Engineer: This site on a bacterial CinA C-terminal domain-containing protein offers strand backbone that needs hydrogen-bond partners, beside helices mixing greasy and charged side chains. How does an 89-residue minibinder satisfy both?

The target: MIEISHKLVNALKERNLTLSTAESITGGLVAKLITDIPGSSKVYLGGIVAYSPKAKIEILKIDRKIVEMLGTVDPLVAELMSTNVRNLFKSDIGLSTTGIAGPDPIEGKPGNFSKQQKLCL

The starting binder: MEEEIIIEEVEEEDDDFKAVIYVRKDGSLDYVSLDIAVEYKGVIFYYNLNFKFNEKDDDLIKAIIRLLYLDSKLKVLELEEEEEEEEEE

Predicted structure:
């Protein structure tokens, strides 16, 4: 656990890069894993826990129609979360998570982020 | 023209083997957007990694993916434990 986090913080320090995060279902766990490492403040600028659709729309400035049309568990929403948090904190890297889904299709989506999504070009 | 697909599998000591697969999407020339899905115990976590640099840095990306694997694993375990340990002071 701490070794993995330490390697990431060191990798960012060596490259003089900064990171920010936008989390949903993980509730701040990614930020916690990073901030637990002494010296992480030099590379981790902060994060937003956008736990609700309202927070994604109003804090992260994601278009309401996009969130309402695609739902909160969608690759485009995740991309907008990471892009917008990067711009908000002016970091070099943005990292986001939108949510989780089980292996069964729900709402007509096939296995969400299955191998089909891996080949989306 | 088309995005480069990079597939990364992460082996963890003493843990379930997980396939970590991400798709590199070409945004602009200045930015890279990667869609990342991590599966642990049948639960799939969705992440996006967005960054600006003009050189590929596999070691940094691997370090990020390993952290995401840890995040997804710990979140699943946390949810399982919360069901059993709701009594707090």
């Amino acid at each position: 656990m701490i070794e993995i986090s330490h390697k990431l913080v060191n990798a960012l320090k060596e490259r003089n890069l900064t990171l920010s995060t936008a989390e949903s279902i993980t509730g701040g766990l990614v930020a916690k894993l990073i901030t637990d490492i002494p010296g992480s403040s030099k590379v981790y600028l902060g994060g937003i826990v956008a736990y609700s659709p309202k927070a994604k729309i109003e804090i992260l400035k994601i278009d309401r129609k996009i969130v309402e049309m695609l739902g909160t568990v969608d690759p485009l929403v995740a991309e907008l979360m990471s892009t917008n948090v990067r711009n908000l904190f002016k970091s070099d890297i943005g990292l986001s998570t939108t949510g989780i889904a089980g292996p069964d299709p729900i709402e007509g989506k096939p296995g969400n982020f299955s191998k089909q999504q891996k080949l989306c070009l | 023209m088309e995005e480069e697909i990079i597939i990364e599998e992460v082996e963890e000591e003493d843990d379930d083997f997980k396939a970590v697969i991400y798709v590199r999407k070409d945004g602009s020339l200045d930015y890279v957007s990667l869609d990342i899905a991590v599966e642990y115990k049948g639960v799939i976590f969705y992440y996006n990694l967005n960054f600006k640099f003009n050189e590929k840095d596999d070691d940094l990306i691997k370090a990020i993916i390993r952290l995401l694997y840890l995040d997804s694993k710990l979140k699943v375990l946390e949810l399982e434990e919360e069901e059993e340990e709701e009594e707090e002071e």

Analyst: It lays its fourth strand along target Gly94 to Ala101 and its helix against target Leu8 and Leu33. All structures and outcomes here are computed, not measured, and real binding may differ.

Engineer: The first round makes M1S, at the binder's tip, and E9Y, in its first strand. Neither original residue keeps hold of the target. Does predicted binding improve?

Analyst: Yes, it goes up, and this becomes the incumbent. Ser1 stays free, while Tyr9 lies against target Leu119 and Leu121. A ring plausibly suits those leucines better than a carboxylate, but the binder also repositions, and neither mutation is isolated.

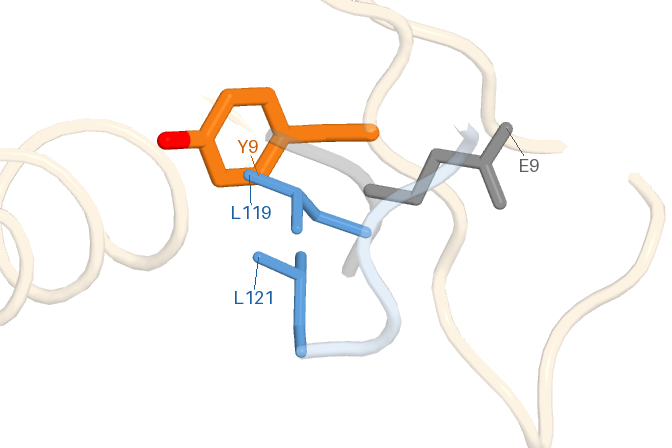
E9Y beside target Leu119 and Leu121, with the old side chain gray, the new one orange and target residues blue. Throughout, dashed lines are the polar contacts of just the one model drawn; only those that persist from model to model count as bonds in the text.

Engineer: Y22E replaces a second-strand ring touching target Ile106. D71Y replaces a helix aspartate lying against target Thr26, Leu29 and Val30, near the like-charged Glu23. Upgrade or downgrade?

Analyst: A large predicted downgrade. Glu22 loses contact, and Tyr71 hydrogen-bonds to target Ser5 and meets Val30 and Leu33. The binder shifts and its helix loses some hydrophobic contacts, perhaps displaced by the bulky ring.

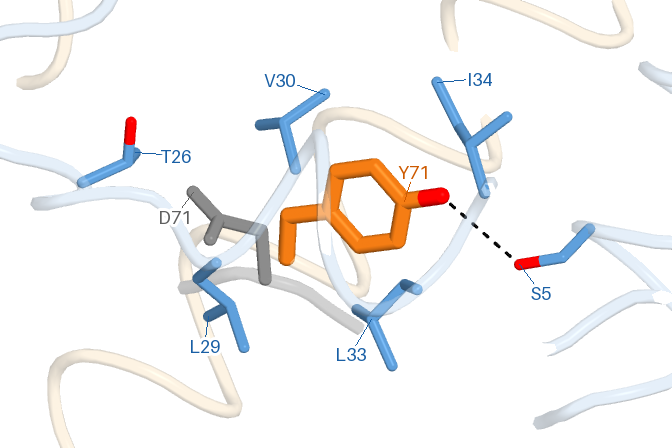
D71Y with target Ser5, Thr26, Val30 and Leu33.

Engineer: Categorise Y46V with D57Y. Tyr46, in the fourth strand, touches target Val73, Ala101 and Pro105. Asp57, in a loop, forms a salt bridge with target Arg15.

Analyst: Affinity-enhancing in the prediction, so both mutations join the incumbent. Val46 keeps the backbone pairing and rests on target Thr98, while Tyr57 covers target Arg15 and Leu17. Valine favors strands, and a ring can lie along arginine's side chain, so either could explain the gain.

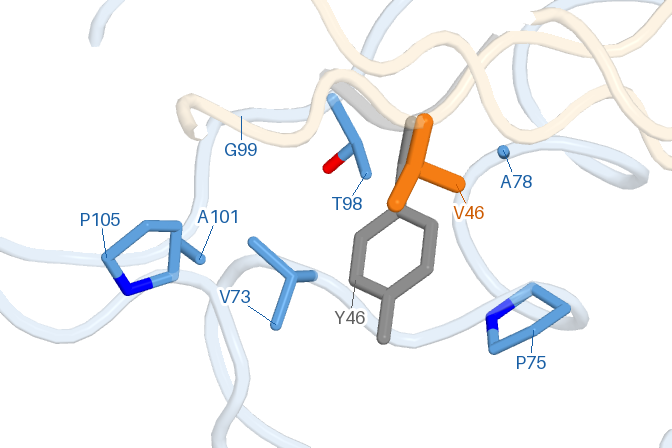
Y46V with target Val73, Thr98, Ala101 and Pro105.

Engineer: Y47W and N50L both alter the fourth strand. Tyr47 rests on target Thr97, and Asn50 hydrogen-bonds to target Thr83 and Arg86. Is binding expected to rise?

Analyst: No, it falls sharply. Trp47 reaches further, to target Thr26, Val30 and Leu95, but Leu50 cannot make the amide's hydrogen bonds, and first-strand contacts disappear. Crowding or lost polar partners could be responsible.

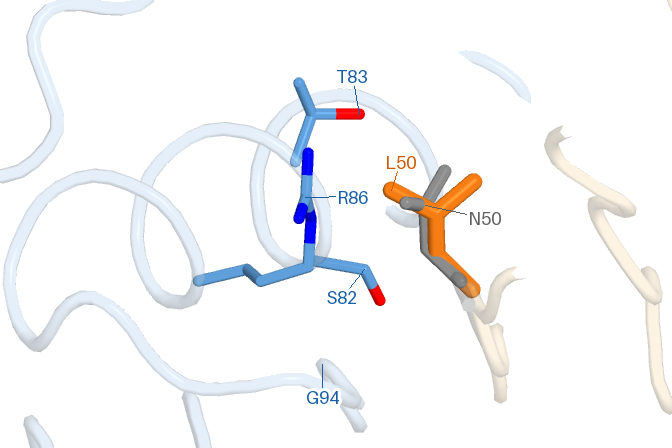
N50L with target Ser82, Thr83 and Arg86.

Engineer: E39T changes a third-strand residue with no lasting contact, and L70R a helix leucine against target Met1 and Leu33. Which way does the prediction move?

Analyst: Far downward. Thr39 grazes target Pro105 and Ile106. Arg70 keeps the leucine's neighbors and hydrogen-bonds to target Met1's backbone, but binder Leu67 leaves target Leu8. A charge probably suits this greasy patch poorly.

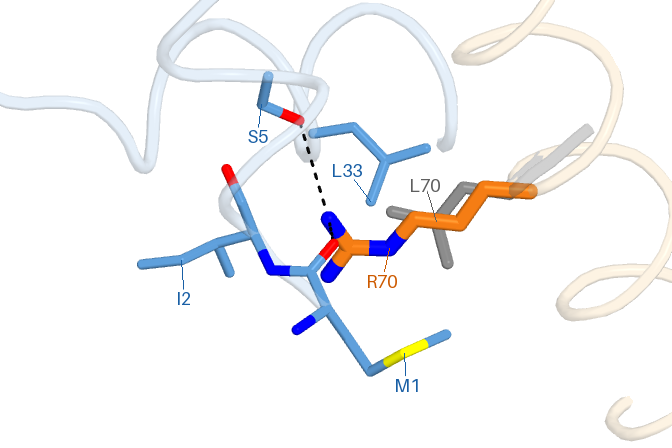
L70R with target Met1 and Leu33.

Engineer: How would you class V43I with K52P, at opposite ends of the fourth strand? Val43 touches target Ile100, and Lys52 brushes target Asp92.

Analyst: As predicted to reduce affinity. Ile43 keeps the same partner, Pro52 only skims target Asp92 and Ile93, and first-strand contacts drop away. Proline lacks a backbone NH and may distort the strand, though it is not tested alone.

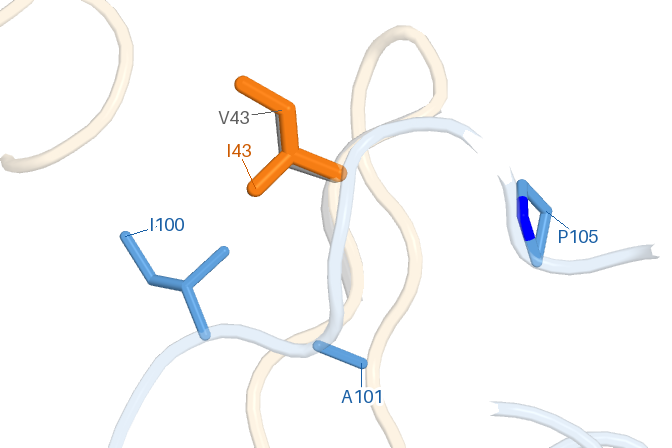
V43I with target Ile100, Ala101 and Pro105.

Engineer: Next are L67F and D71V, in the helix. Leu67 nestles among target Ile4, Ser5, Leu8, Leu33 and Ile34, while Asp71 meets target Thr26 and Val30. Any predicted gain?

Analyst: No, binding weakens. Phe67 trades target Ile4 for Val30, and Val71 retains only Val30. Removing the repulsion with target Glu23 is not enough, possibly because the reshaped helix face fits less well.

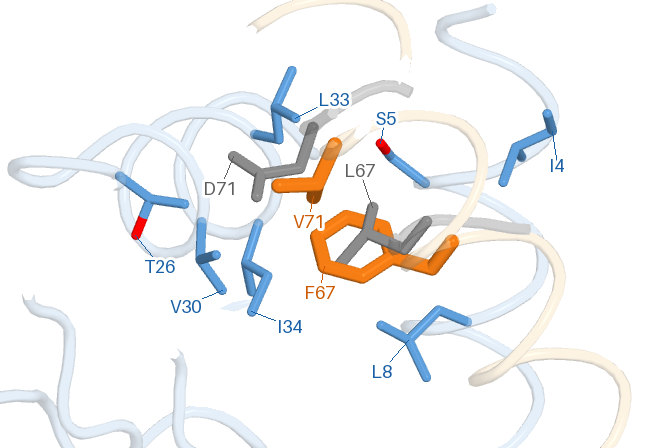
L67F and D71V with target Ile4, Leu8, Thr26, Val30 and Leu33.

Engineer: I7D replaces a first-strand isoleucine on target Leu119, and Y47I replaces the ring on target Thr97. Upgrade or downgrade?

Analyst: A severe downgrade in the model, which cannot place the binder reliably. That leaves no contacts to interpret, though putting an acid beside leucine and removing a central ring could each be costly.

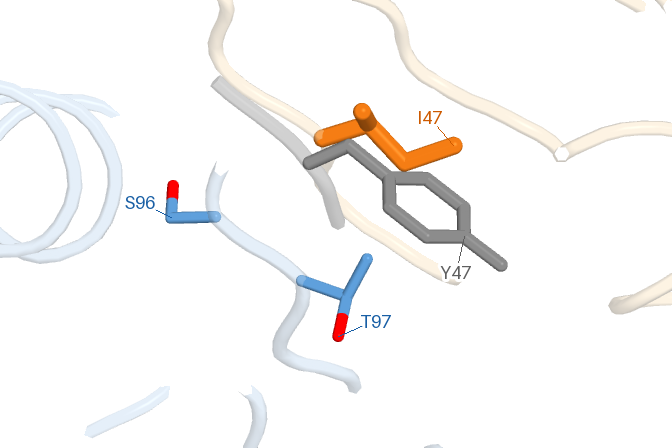
Y47I with target Ser96 and Thr97.

Engineer: Categorise R24W with I44L. Arg24, in the second strand, has no regular target partner, and Ile44 pairs its backbone with target Ala101.

Analyst: Affinity-reducing, as modelled. Trp24 finds no partner either. Leu44 keeps the pairing and adds side-chain contact with Ala101, while binder Arg66 leaves target Ile4. These contacts do not clearly explain the decline.

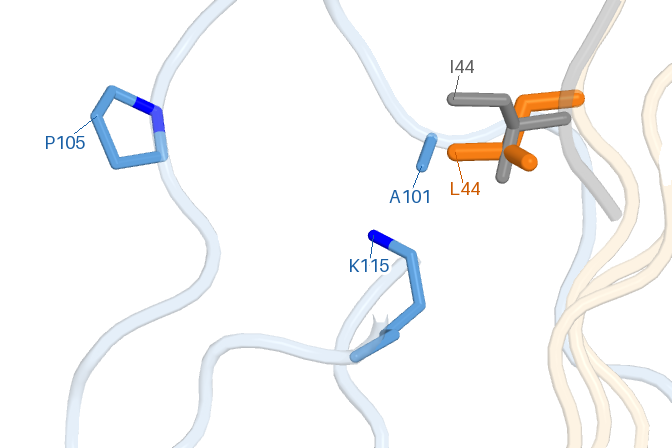
I44L with target Ala101, Pro105 and Lys115.

Engineer: Y9E restores glutamate where the ring touches target Leu121, and Y69M changes a helix residue just reaching target Ile4. Does computed binding go up?

Analyst: No, it stays about the same, and the incumbent stands. Neither new residue holds the target, though binder Val46 gains target Phe113. This casts doubt on how much Tyr9 contributed in the first round.

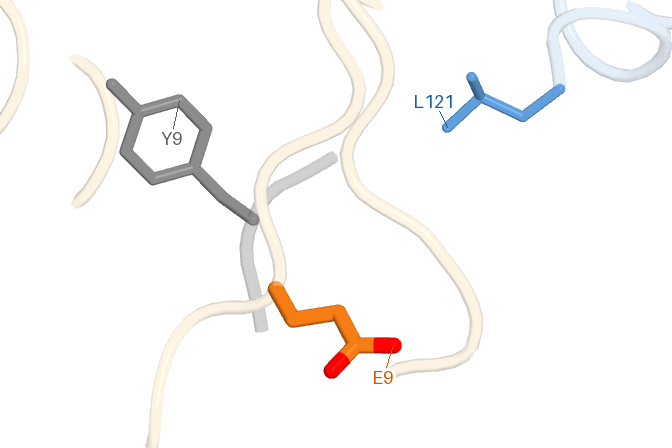
Y9E with target Leu121.

Engineer: D35N alters a third-strand residue grazing target Pro75. L60M alters a helix leucine against target Ala11, Leu12 and Arg15. A step up or down?

Analyst: Down, by prediction. Asn35 still only grazes the proline. Met60 extends to target Leu17 and Ile93, yet first-strand contacts are lost, so longer reach need not mean better fit.

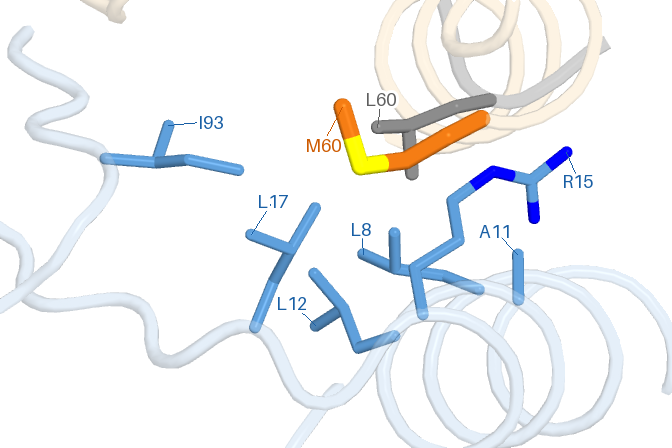
L60M with target Ala11, Leu12, Arg15, Leu17 and Ile93.

Engineer: Where do L49M and N50Q fall? In the fourth strand, Leu49 touches target Ile93 and Leu95, and Asn50 bonds to target Thr83 and Arg86.

Analyst: Expected affinity drops. Met49 loses Leu95, and Gln50 exchanges Arg86 for target Glu79 as a hydrogen-bond partner. The original side chains may simply match the spacing here better.

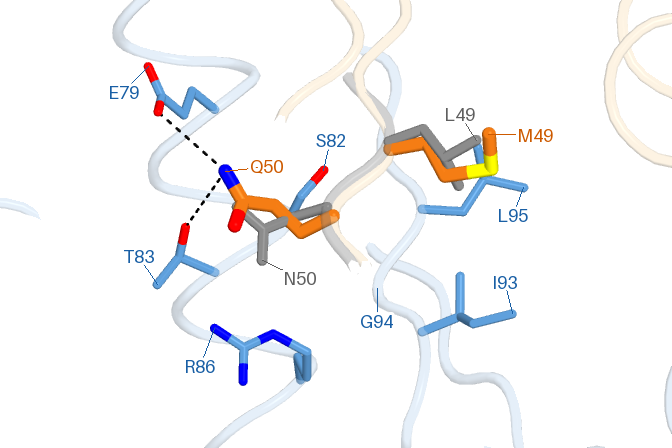
N50Q and L49M with target Glu79, Thr83, Arg86, Ile93 and Leu95.

Engineer: Y31W enlarges a third-strand ring lying on target Arg86, and V43I again enlarges the valine on target Ile100. Does the model favor them?

Analyst: No, predicted binding is worse. Both keep their partners, so the contacts say little about why. V43I has now appeared in two weaker designs, but never alone.

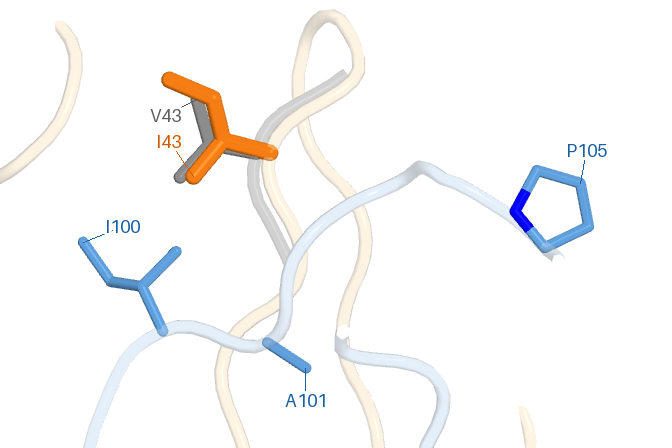
V43I beside target Ile100 and Ala101.

Engineer: E4L changes a loop residue skimming target Asn112, and L60M again replaces the leucine on target Ala11, Leu12 and Arg15. Upgrade or downgrade?

Analyst: A predicted downgrade. Leu4 holds nothing, and Met60 gains target Leu17 and Ile93 but gives up Ala11 and Arg15. Flexible methionine may settle less well than leucine, although E4L could also contribute.

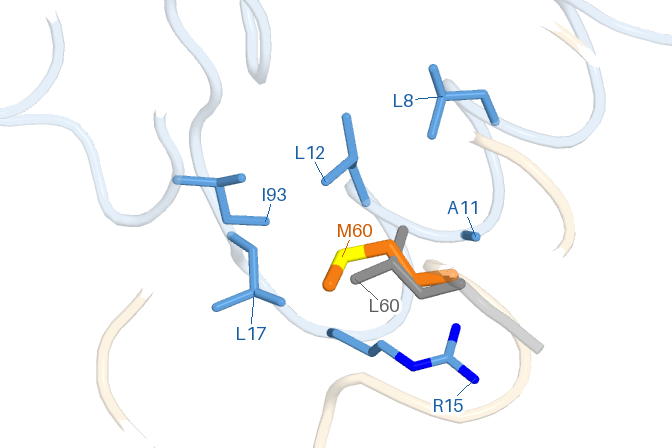
L60M among target Ala11, Leu12, Arg15, Leu17 and Ile93.

Engineer: Categorise I5W with N48L. Ile5, in the first strand, now sits clear of the target. Asn48, in the fourth, touches target Ala78 and Glu79 and hydrogen-bonds to Ser82.

Analyst: Strongly affinity-reducing, as computed. Trp5 merely brushes target Lys118. Leu48 loses the serine bond, and binder Val46 loses its backbone bond to target Thr97. The amide may help hold the strands together.

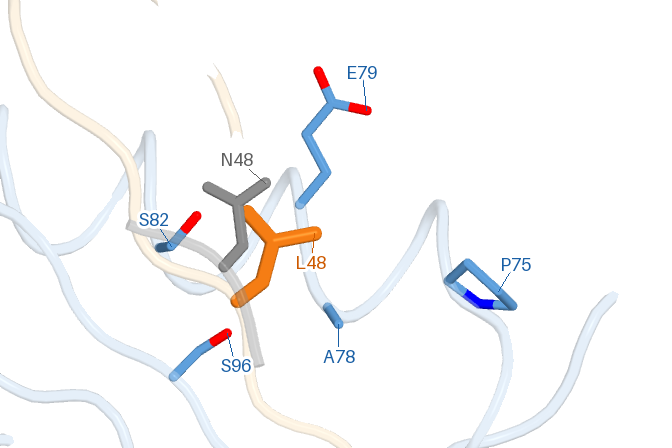
N48L with target Ala78, Glu79 and Ser82.

Engineer: R24H changes the unpartnered second-strand arginine, and L70R again replaces the leucine on target Met1 and Leu33. Is predicted binding stronger?

Analyst: No, much weaker. His24 hydrogen-bonds to target Glu79, but Arg70 hardly reaches Leu33 and the binder moves. Binder Leu67 again leaves target Leu8, which points toward the shared arginine.

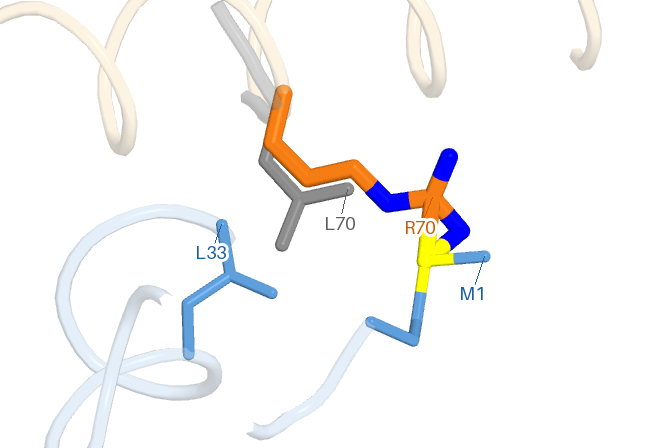
L70R beside target Met1 and Leu33.

Engineer: V46A trims the valine on target Thr98, and L70K puts lysine in place of that same helix leucine. Upgrade or downgrade?

Analyst: A downgrade in the model. Ala46 keeps its backbone bonds but loses the side-chain contact. Lys70 still touches target Met1 and Leu33, yet binder Leu67 slips off target Leu8, as with arginine. Positive charge here seems to unsettle the helix.

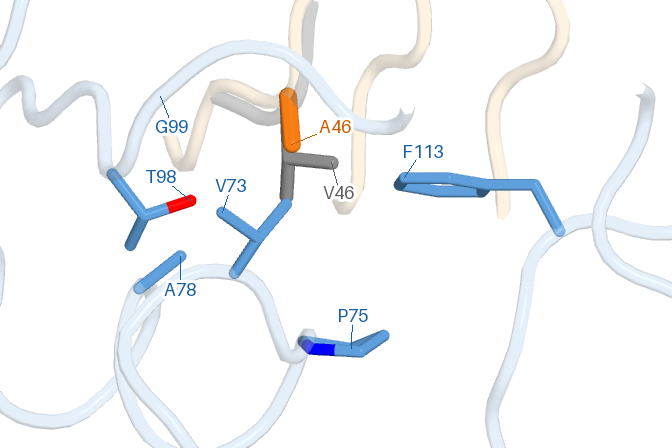
V46A with target Val73, Thr98 and Gly99.

Engineer: How do you class Y31T with Y47W? They replace the rings on target Arg86 and Thr97, respectively.

Analyst: As greatly reducing predicted affinity, with no dependable placement of the binder. Contacts cannot explain this, but every design replacing Tyr47 has fared far worse, suggesting that tyrosine's size and shape suit the spot.

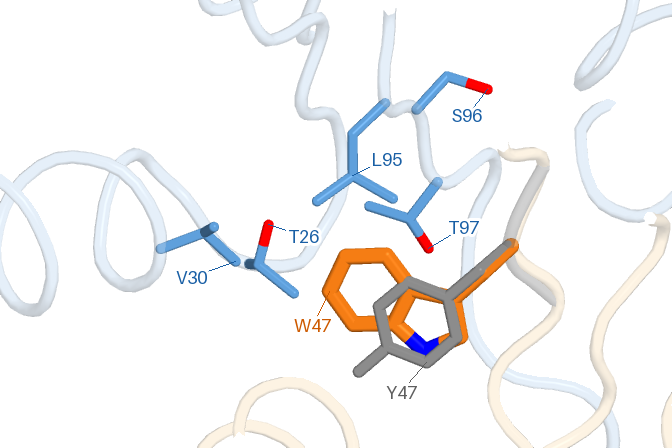
Y47W with target Thr26, Val30, Leu95 and Thr97.

Engineer: E8K reverses a first-strand charge beside target Lys118. D71E lengthens the helix acid on target Thr26 and Val30. Is binding predicted to improve?

Analyst: No, it falls steeply. Glu71 adds target Leu29 and Leu33, but Lys8 loses contact and its strand neighbors let go too. Repulsion from target Lys118 is plausible, as is the cost of pushing an acid among leucines.

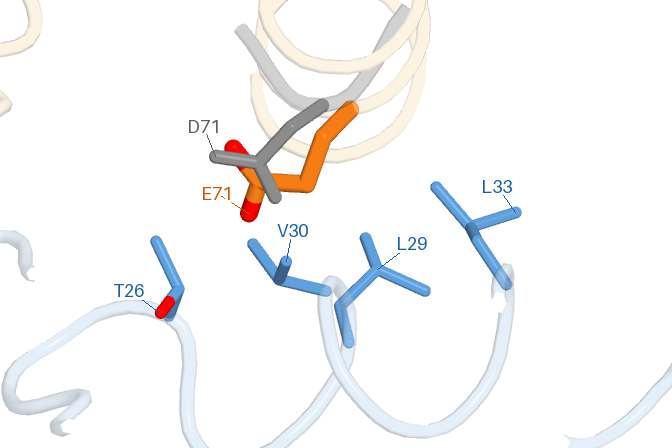
D71E with target Thr26, Leu29, Val30 and Leu33.

Engineer: Which design comes out best overall?

Analyst: The third-round incumbent, carrying M1S, E9Y, Y46V and D57Y. It is predicted to bind better than the start, with a confidently modelled interface.

Its sequence: SEEEIIIEYVEEEDDDFKAVIYVRKDGSLDYVSLDIAVEYKGVIFVYNLNFKFNEKYDDLIKAIIRLLYLDSKLKVLELEEEEEEEEEE

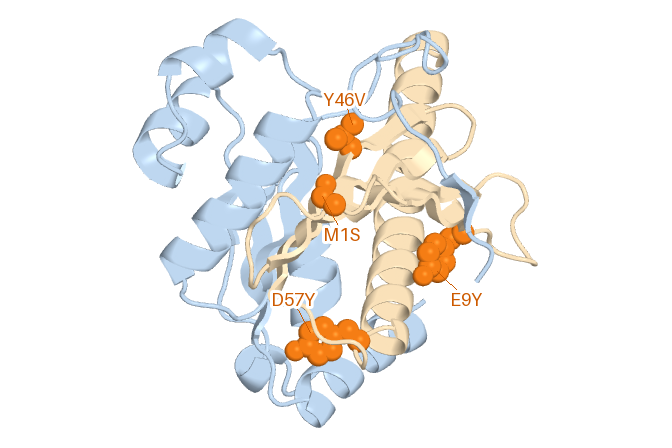
The final complex, with the target pale blue, the binder pale orange and side chains that differ from the start as orange spheres.

Engineer: So what does this target want from a binder?

Analyst: The predictions favor a strand paired with target Gly94 to Ala101, carrying compact Val46, aromatic Tyr47, hydrophobic Leu49, and the short amides Asn48 and Asn50 for target Ser82, Thr83 and Arg86. They favor helix leucines at 60, 67 and 70 against the target's greasy helical surface, a small aspartate at 71, and Tyr57 over target Arg15 and Leu17. Binder Ile7 and Glu8 hold target Leu119 and Lys118, while Tyr9 appears less essential.

Since mutations come in pairs, individual roles remain inferences. Still, the predictions argue against positive charge at binder positions 8 and 70, leucine in place of either amide, replacing Tyr47 or Asp71, and adding bulk merely to touch more of the target.